# Mutating a minibinder against ribosomal protein uL24

The target is large ribosomal subunit protein uL24.

Target sequence: MSRIKTHVKAGDQVEVIAGNHRGKKGKVLSVDAKKNQVVVEGVRVMKKTVRRSEENPEGGILDKDGPIHLSNVKKVG

Starting binder sequence: SLRARLRRRFERLYRRLSPREKRHFIRAVRETVRSAEGSGLVSLSDLETVLMDYGDNGEPFSESEYLSVADVREIIHEVFLQ

In silico complex, binder last:
Amino acid sequence: MSRIKTHVKAGDQVEVIAGNHRGKKGKVLSVDAKKNQVVVEGVRVMKKTVRRSEENPEGGILDKDGPIHLSNVKKVG
Amino acid sequence: SLRARLRRRFERLYRRLSPREKRHFIRAVRETVRSAEGSGLVSLSDLETVLMDYGDNGEPFSESEYLSVADVREIIHEVFLQ
Repeated sequence: MSRIKTHVKAGDQVEVIAGNHRGKKGKVLSVDAKKNQVVVEGVRVMKKTVRRSEENPEGGILDKDGPIHLSNVKKVG
Repeated sequence: SLRARLRRRFERLYRRLSPREKRHFIRAVRETVRSAEGSGLVSLSDLETVLMDYGDNGEPFSESEYLSVADVREIIHEVFLQ
């Protein structure tokens, strides 16, 4: 069994060093090593439509962080 | 064809990206390909994330669309490396 190593993990502070989001910084929310993707708080913010419910009484369009390529980030701090 | 679609998207990026951006893009593609060596097939939807990260918003690939590792390597070489 081979281990998939990544240079960042959830909780790390990272800076985006390449791509459209270059220069942004944020905390890693999750890493998908198989897809070479990382979700960084506040970097690729996407709109998501949610229905009104007891958990989301206001409903509507909410912001959600989307993935960017793992090689586009480096660990900082 | 899937190969032609991917090639066109790489070619658009080649024309737009700075030398620094090209190096980073090539690295991201190569890492994606390396992760696929076990299966021999590269998920084009995984490459879609890379393409969009660098600003190419062409016709999207689905999760059922794949190209061989060899095909993707060949395209990157032909477009970016000669």

All structures and binding effects here come from computation rather than measurement.

## Round 1: T49Y

T49Y replaces a small threonine in the binder's third helix with a large aromatic tyrosine, and predicted affinity is about the same. Neither version settles reliably on the target, so there are no contacts to compare. The starting design remains the incumbent, the best design so far.

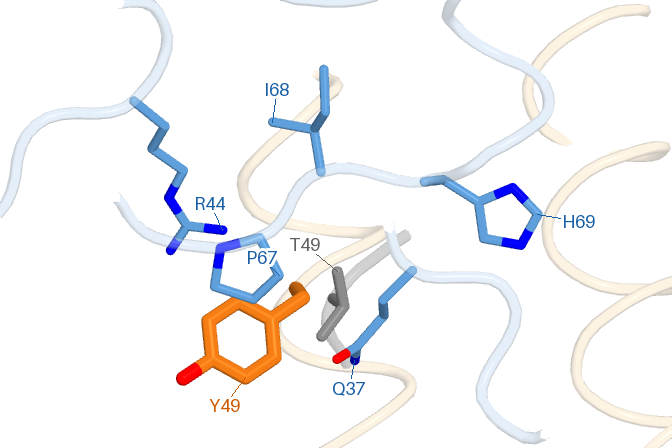
Binder mutation T49Y, with the old side chain in gray, the new one in orange, and target residues Q37, R44, P67, I68 and H69 in blue. Only one of the repeated predictions is pictured each time, with dashes for its possible hydrogen bonds; only those that persist from model to model count as bonds in the text.

## Round 2: H24I

In the binder's second helix, H24I has a negative predicted effect. Isoleucine gives up histidine's ring and its capacity for hydrogen bonding, but with both complexes uncertain, the loss cannot be tied to an interaction. H24 stays.

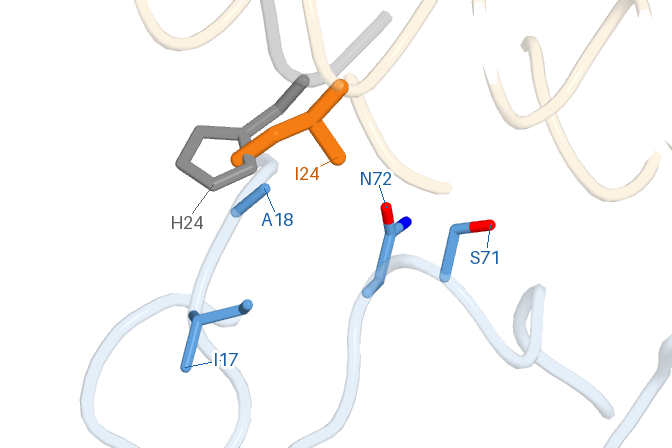
Binder mutation H24I with target residues I17, A18, S71 and N72.

## Round 3: R20D and T32I

Predicted affinity is lower when R20D and T32I are made together in helix 2. One reverses a positive charge, and the other trades a hydroxyl for more hydrocarbon. Their effects cannot be separated, and no dependable contacts explain the result. Both are dropped.

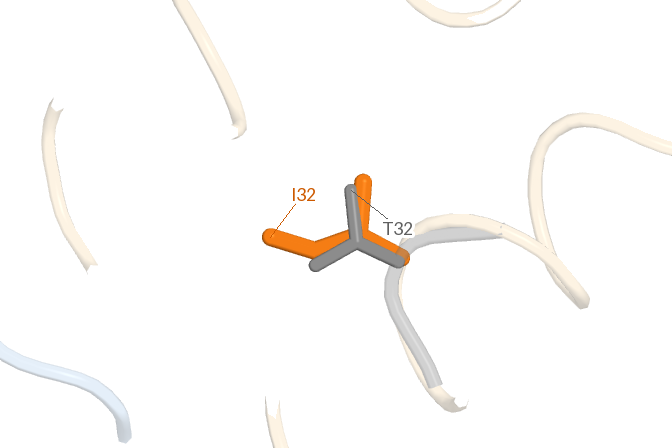
Binder mutation T32I, with the old binder overlaid on the new pose and no target residue near enough to draw.

## Round 4: D53L

D53L, in helix 3, lowers predicted affinity. Leucine branches much as aspartate does but has neither its charge nor its hydrogen-bonding oxygens. That polar chemistry may matter here, although the binder's placement is too uncertain to identify a partner. The incumbent keeps D53.

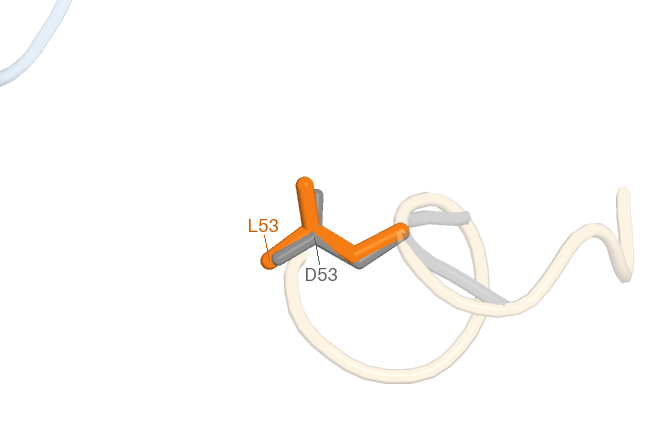
Binder mutation D53L, with the old binder superimposed on the new pose and no target residue within drawing range.

## Round 5: T32K

The predicted effect of T32K is negative. A short, neutral side chain in helix 2 becomes long and positively charged. Without a trustworthy complex for either design, it is unclear whether size, charge or the missing hydroxyl is responsible. Threonine is retained.

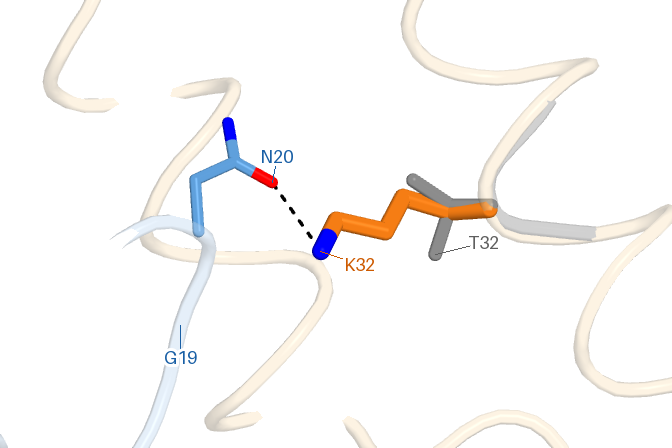
Binder mutation T32K with target residues G19 and N20, the old binder overlaid on the new pose.

## Round 6: D46N

D46N leaves predicted affinity essentially unchanged. The mutation removes a negative charge from helix 3 while nearly preserving the side chain's shape. How the binder sits remains unresolved, and the incumbent stands.

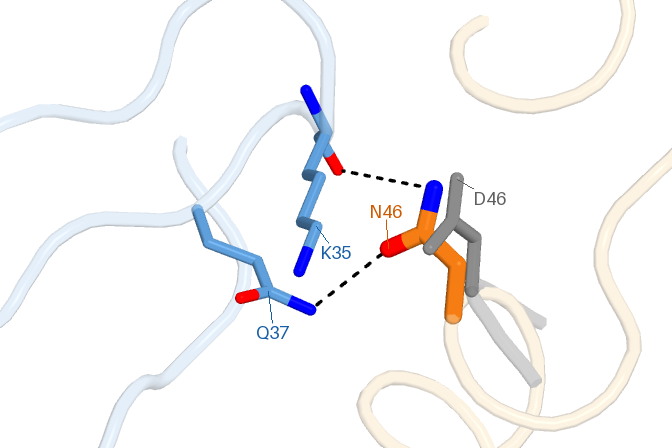
Binder mutation D46N with target residues K35 and Q37.

## Round 7: R20Q and H24I

Combining R20Q with H24I gives lower predicted affinity. Helix 2 loses a positive charge and a histidine ring, and neither design offers reliable contacts to interpret. H24I is already unfavorable alone, so this says little about glutamine at binder position 20. Neither mutation is kept.

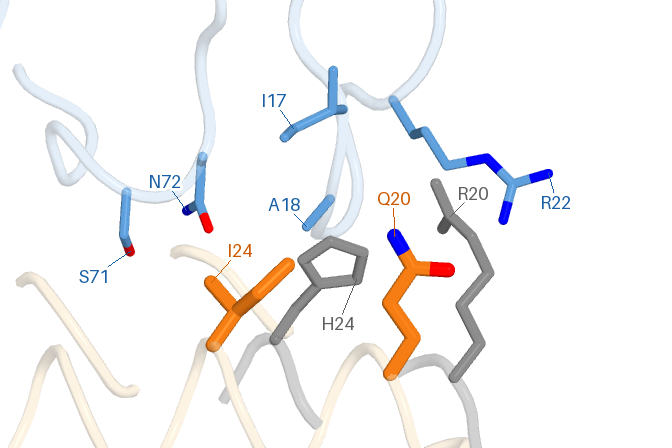
Binder mutations R20Q and H24I with target residues I17, A18, R22, S71 and N72.

## Round 8: E31I

With E31I in helix 2, predicted affinity is much higher. The glutamate version has no well-defined place on the target, whereas this variant does, with I31 resting against target residues N36 and H69.

Glutamate is costly to pull out of water unless a suitable partner compensates for its charge. Isoleucine can cover an amide or a histidine ring without that cost, which plausibly explains why a hydrophobic side chain suits these polar neighbors. The E31I design becomes the incumbent.

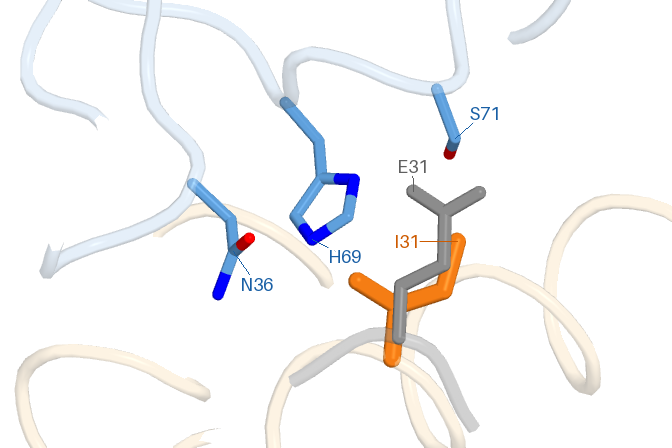
Binder mutation E31I with target residues N36, H69 and S71.

## Round 9: H24I and D46Q

H24I and D46Q together have a strongly negative predicted effect. In the incumbent, H24 on helix 2 touches target A18, and D46 on helix 3 lies against target K35. The variant no longer docks in a credible way. H24I is a reasonable suspect given round 2, but D46Q is not tested alone and may contribute. Both are discarded.

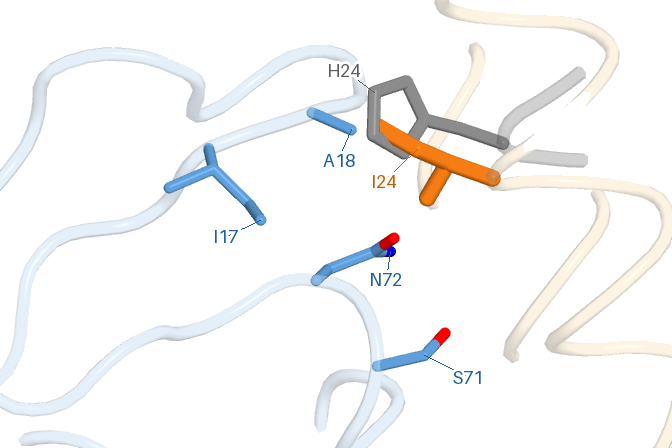
The binder's H24I mutation, shown with target residues I17, A18, S71 and N72.

## Round 10: D53R

Predicted affinity is far lower with D53R. The incumbent's D53, in helix 3, lies against target I68 and hydrogen bonds to target N72 and the backbone of target H69. Its own backbone also hydrogen bonds to that of target N20.

With arginine, the binder adopts a different pose, and R53 simply leans on target H69. Aspartate's short, hydrogen-bond-accepting side chain seems to suit this site in a way a long donor cannot, a reading that also fits the leucine result in round 4. D53 stays.

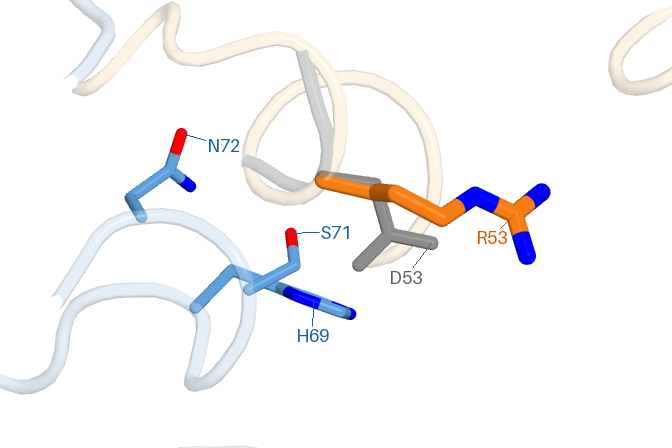
Binder mutation D53R with target residues H69, S71 and N72, the old binder overlaid on the new pose.

## Round 11: A28F

A28F sharply lowers predicted affinity. The incumbent's A28 nestles against target H69, close enough for its backbone in helix 2 to hydrogen bond with that residue. With phenylalanine, the binder's position becomes uncertain, probably because such a close approach leaves no room for a ring. The mutation is rejected.

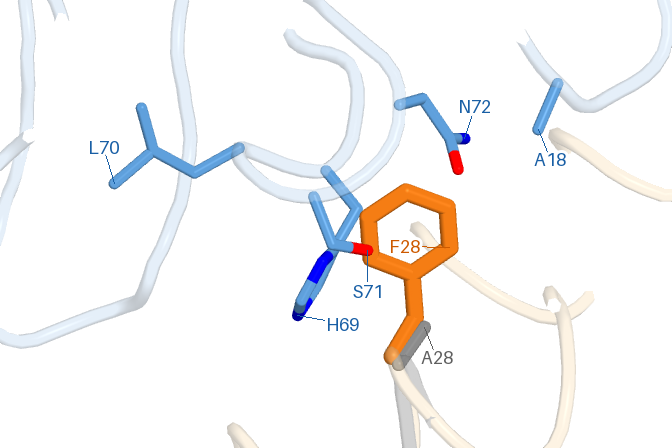
Binder mutation A28F, overlaid on the earlier design's pose, with target residues A18, H69, L70, S71 and N72.

## Round 12: A28V and R34D

For A28V and R34D, both in helix 2, the predicted effect is strongly negative. Beforehand, A28 fits against target H69, while R34 has no lasting contact with the target. Afterward, no reliable complex emerges.

Even valine may be too bulky at binder position 28, in line with round 11. The charge reversal at position 34 could also hurt, however, so the cause stays open. The incumbent is unchanged.

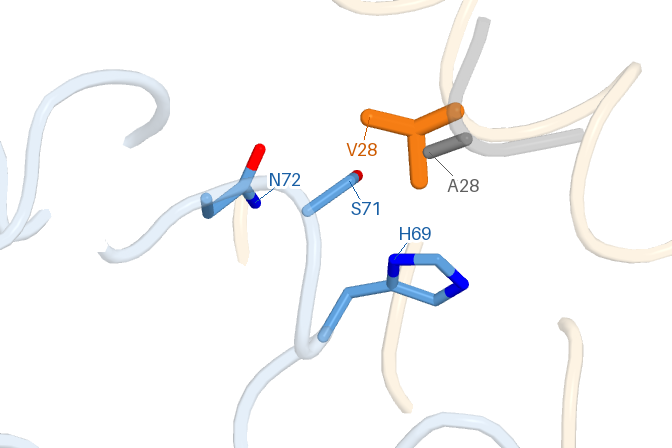
Binder mutation A28V with target residues H69, S71 and N72.

## Round 13: T49D

T49D, in helix 3, makes predicted affinity much lower. Threonine hydrogen bonds to target Q37 and sits snugly against target Q37 and I68. Aspartate keeps a hydrogen bond to the same glutamine and adds a salt bridge with target R44, but loses the packing.

The new ion pair probably cannot repay the lost packing and the cost of bringing a charge near hydrophobic surface. A salt bridge alone is no guarantee of a better design, and this one is not carried forward.

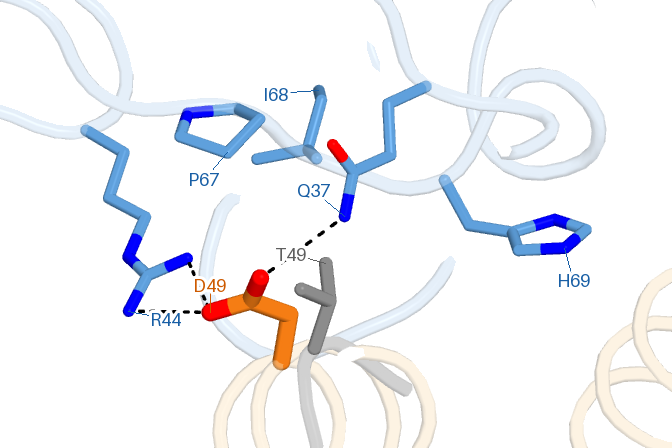
Binder mutation T49D with target residues Q37, R44, P67, I68 and H69.

## Round 14: S35K

S35K has a large negative predicted effect. The helix 2 serine hydrogen bonds to target N36, while the lysine variant lacks a dependable binding arrangement. Lysine may be too long to reproduce that bond, and its charge may be unwelcome near target K34 and K35. The incumbent keeps S35.

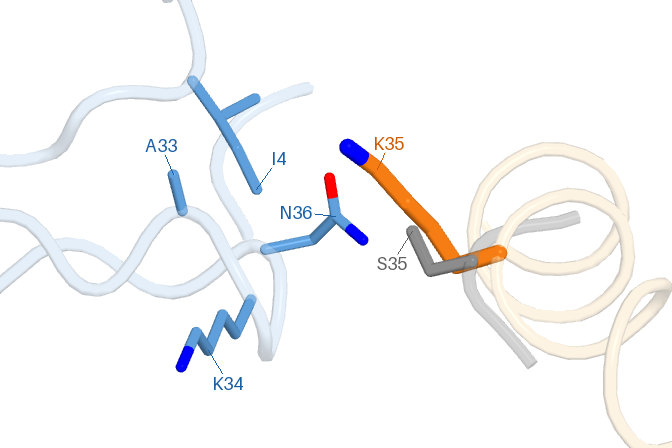
Binder mutation S35K with target residues I4, A33, K34 and N36.

## Round 15: R34Q

The predicted effect of R34Q is roughly neutral. Neither arginine nor glutamine at this helix 2 position engages the target consistently, so the positive charge appears dispensable. That makes A28V the likelier cause in round 12, although removing a charge is milder than reversing it. R34Q is not adopted.

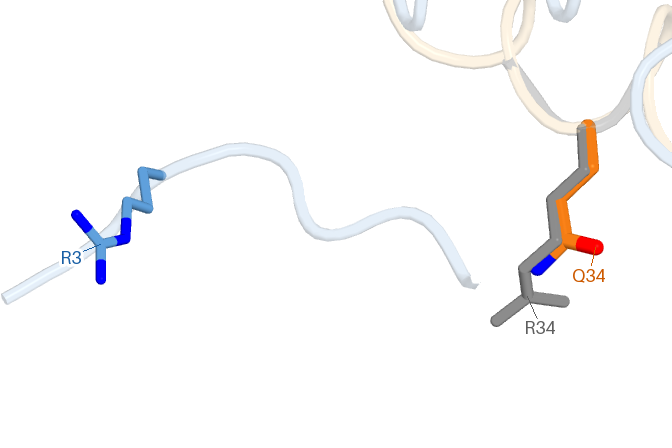
Binder mutation R34Q with target residue R3.

## Round 16: Y54Q

Y54Q lowers predicted affinity. In helix 3, tyrosine covers target G19 and N72 and hydrogen bonds to the latter, whereas glutamine only grazes target G19 and N20.

Contacts shift elsewhere too. Binder H24 gains packing against target S71 and hydrogen bonds to target S71 and N72, while binder R20 loses its hydrogen bond to the backbone of target I17. The gains apparently fall short of the losses, suggesting that the aromatic ring is valuable. The incumbent holds.

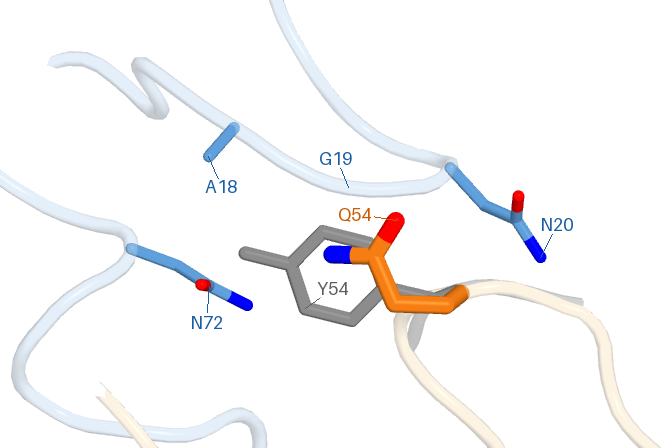
Binder mutation Y54Q with target residues A18, G19, N20 and N72.

## Round 17: T49V

Predicted affinity is higher with T49V. Valine has nearly threonine's shape, with a methyl in place of the hydroxyl. It gives up the hydrogen bond to target Q37 but stays in contact with target Q37 and I68 and now also meets target P67. One turn along helix 3, binder M52 comes to rest against target R44.

This patch seems to reward compact, nonpolar packing, which fits aspartate's poor showing. The much larger tyrosine brings no gain in round 1, though that test is on a binder with no settled placement. T49V joins E31I in the new incumbent.

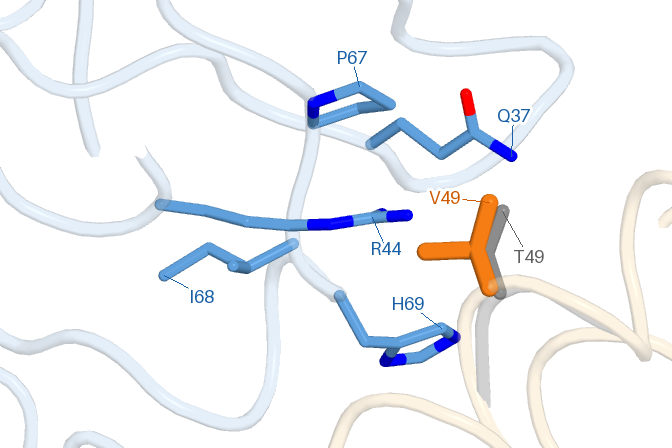
Binder mutation T49V with target residues Q37, R44, P67, I68 and H69.

## Round 18: M52Q and Y54F

Together, M52Q and Y54F in helix 3 have a positive predicted effect. Where methionine rests against target R44, glutamine forms a hydrogen bond with it, a natural pairing of an amide with arginine. Phenylalanine loses tyrosine's hydrogen bond to target N72, but still covers target G19 and N72 and adds contact with target A18.

Read alongside Y54Q, this suggests that the ring matters more than the hydroxyl. Neither mutation is tested alone, so the gain belongs to the pair, and both are carried forward.

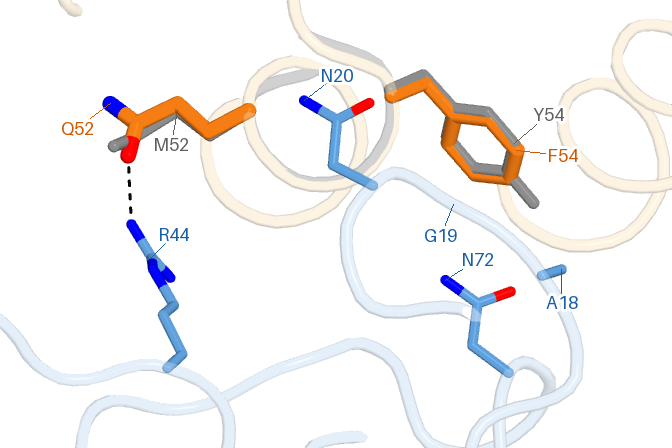
Binder mutations M52Q and Y54F with target residues A18, G19, N20, R44 and N72.

## The final design

The best design in the series carries E31I, T49V, M52Q and Y54F. Its predicted affinity is much higher than the starting design's, and its interface is modelled with confidence.

Final binder sequence: SLRARLRRRFERLYRRLSPREKRHFIRAVRITVRSAEGSGLVSLSDLEVVLQDFGDNGEPFSESEYLSVADVREIIHEVFLQ

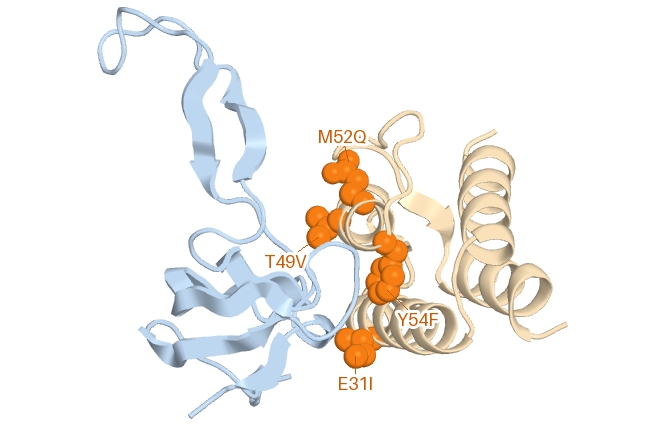
The whole final complex, with the target in pale blue, the binder in pale orange, and side chains that differ from the start as orange spheres.

## What uL24 wants from a binder

The predictions favor a pair of helices fitted closely against a surface made mostly of loops, with target H69 contacted by both.

On binder helix 2, they favor a hydrophobic isoleucine at position 31 against target N36 and H69, the change with the largest predicted gain. Small residues suit the positions around it: A28 lies against target H69, T32 hydrogen bonds to that histidine, and S35 hydrogen bonds to target N36. Binder H24 is preferred over isoleucine beside target A18. Binder R20 hydrogen bonds to the backbone of target I17 and touches target R22 despite their like charges, but its own contribution is never isolated.

On binder helix 3, the predictions favor aspartate at position 53, within a hydrogen-bond network involving target N20, H69 and N72. Position 49 does best with a compact, nonpolar valine against target Q37, P67 and I68, and position 54 with an aromatic ring over target G19 and N72. Glutamine at position 52 offers target R44 a hydrogen bond and is favored in combination with F54. Binder D46 and V50 complete the interface against target K35 and H69, respectively.

The changes to avoid, by these predictions, are bulk at binder position 28, glutamate at 31, lysine at 32 or 35, aspartate at 49, leucine or arginine at 53, and loss of the ring at 54. At positions 49 and 54 especially, the predictions favor keeping close packing over trading it for a new salt bridge or hydrogen bond.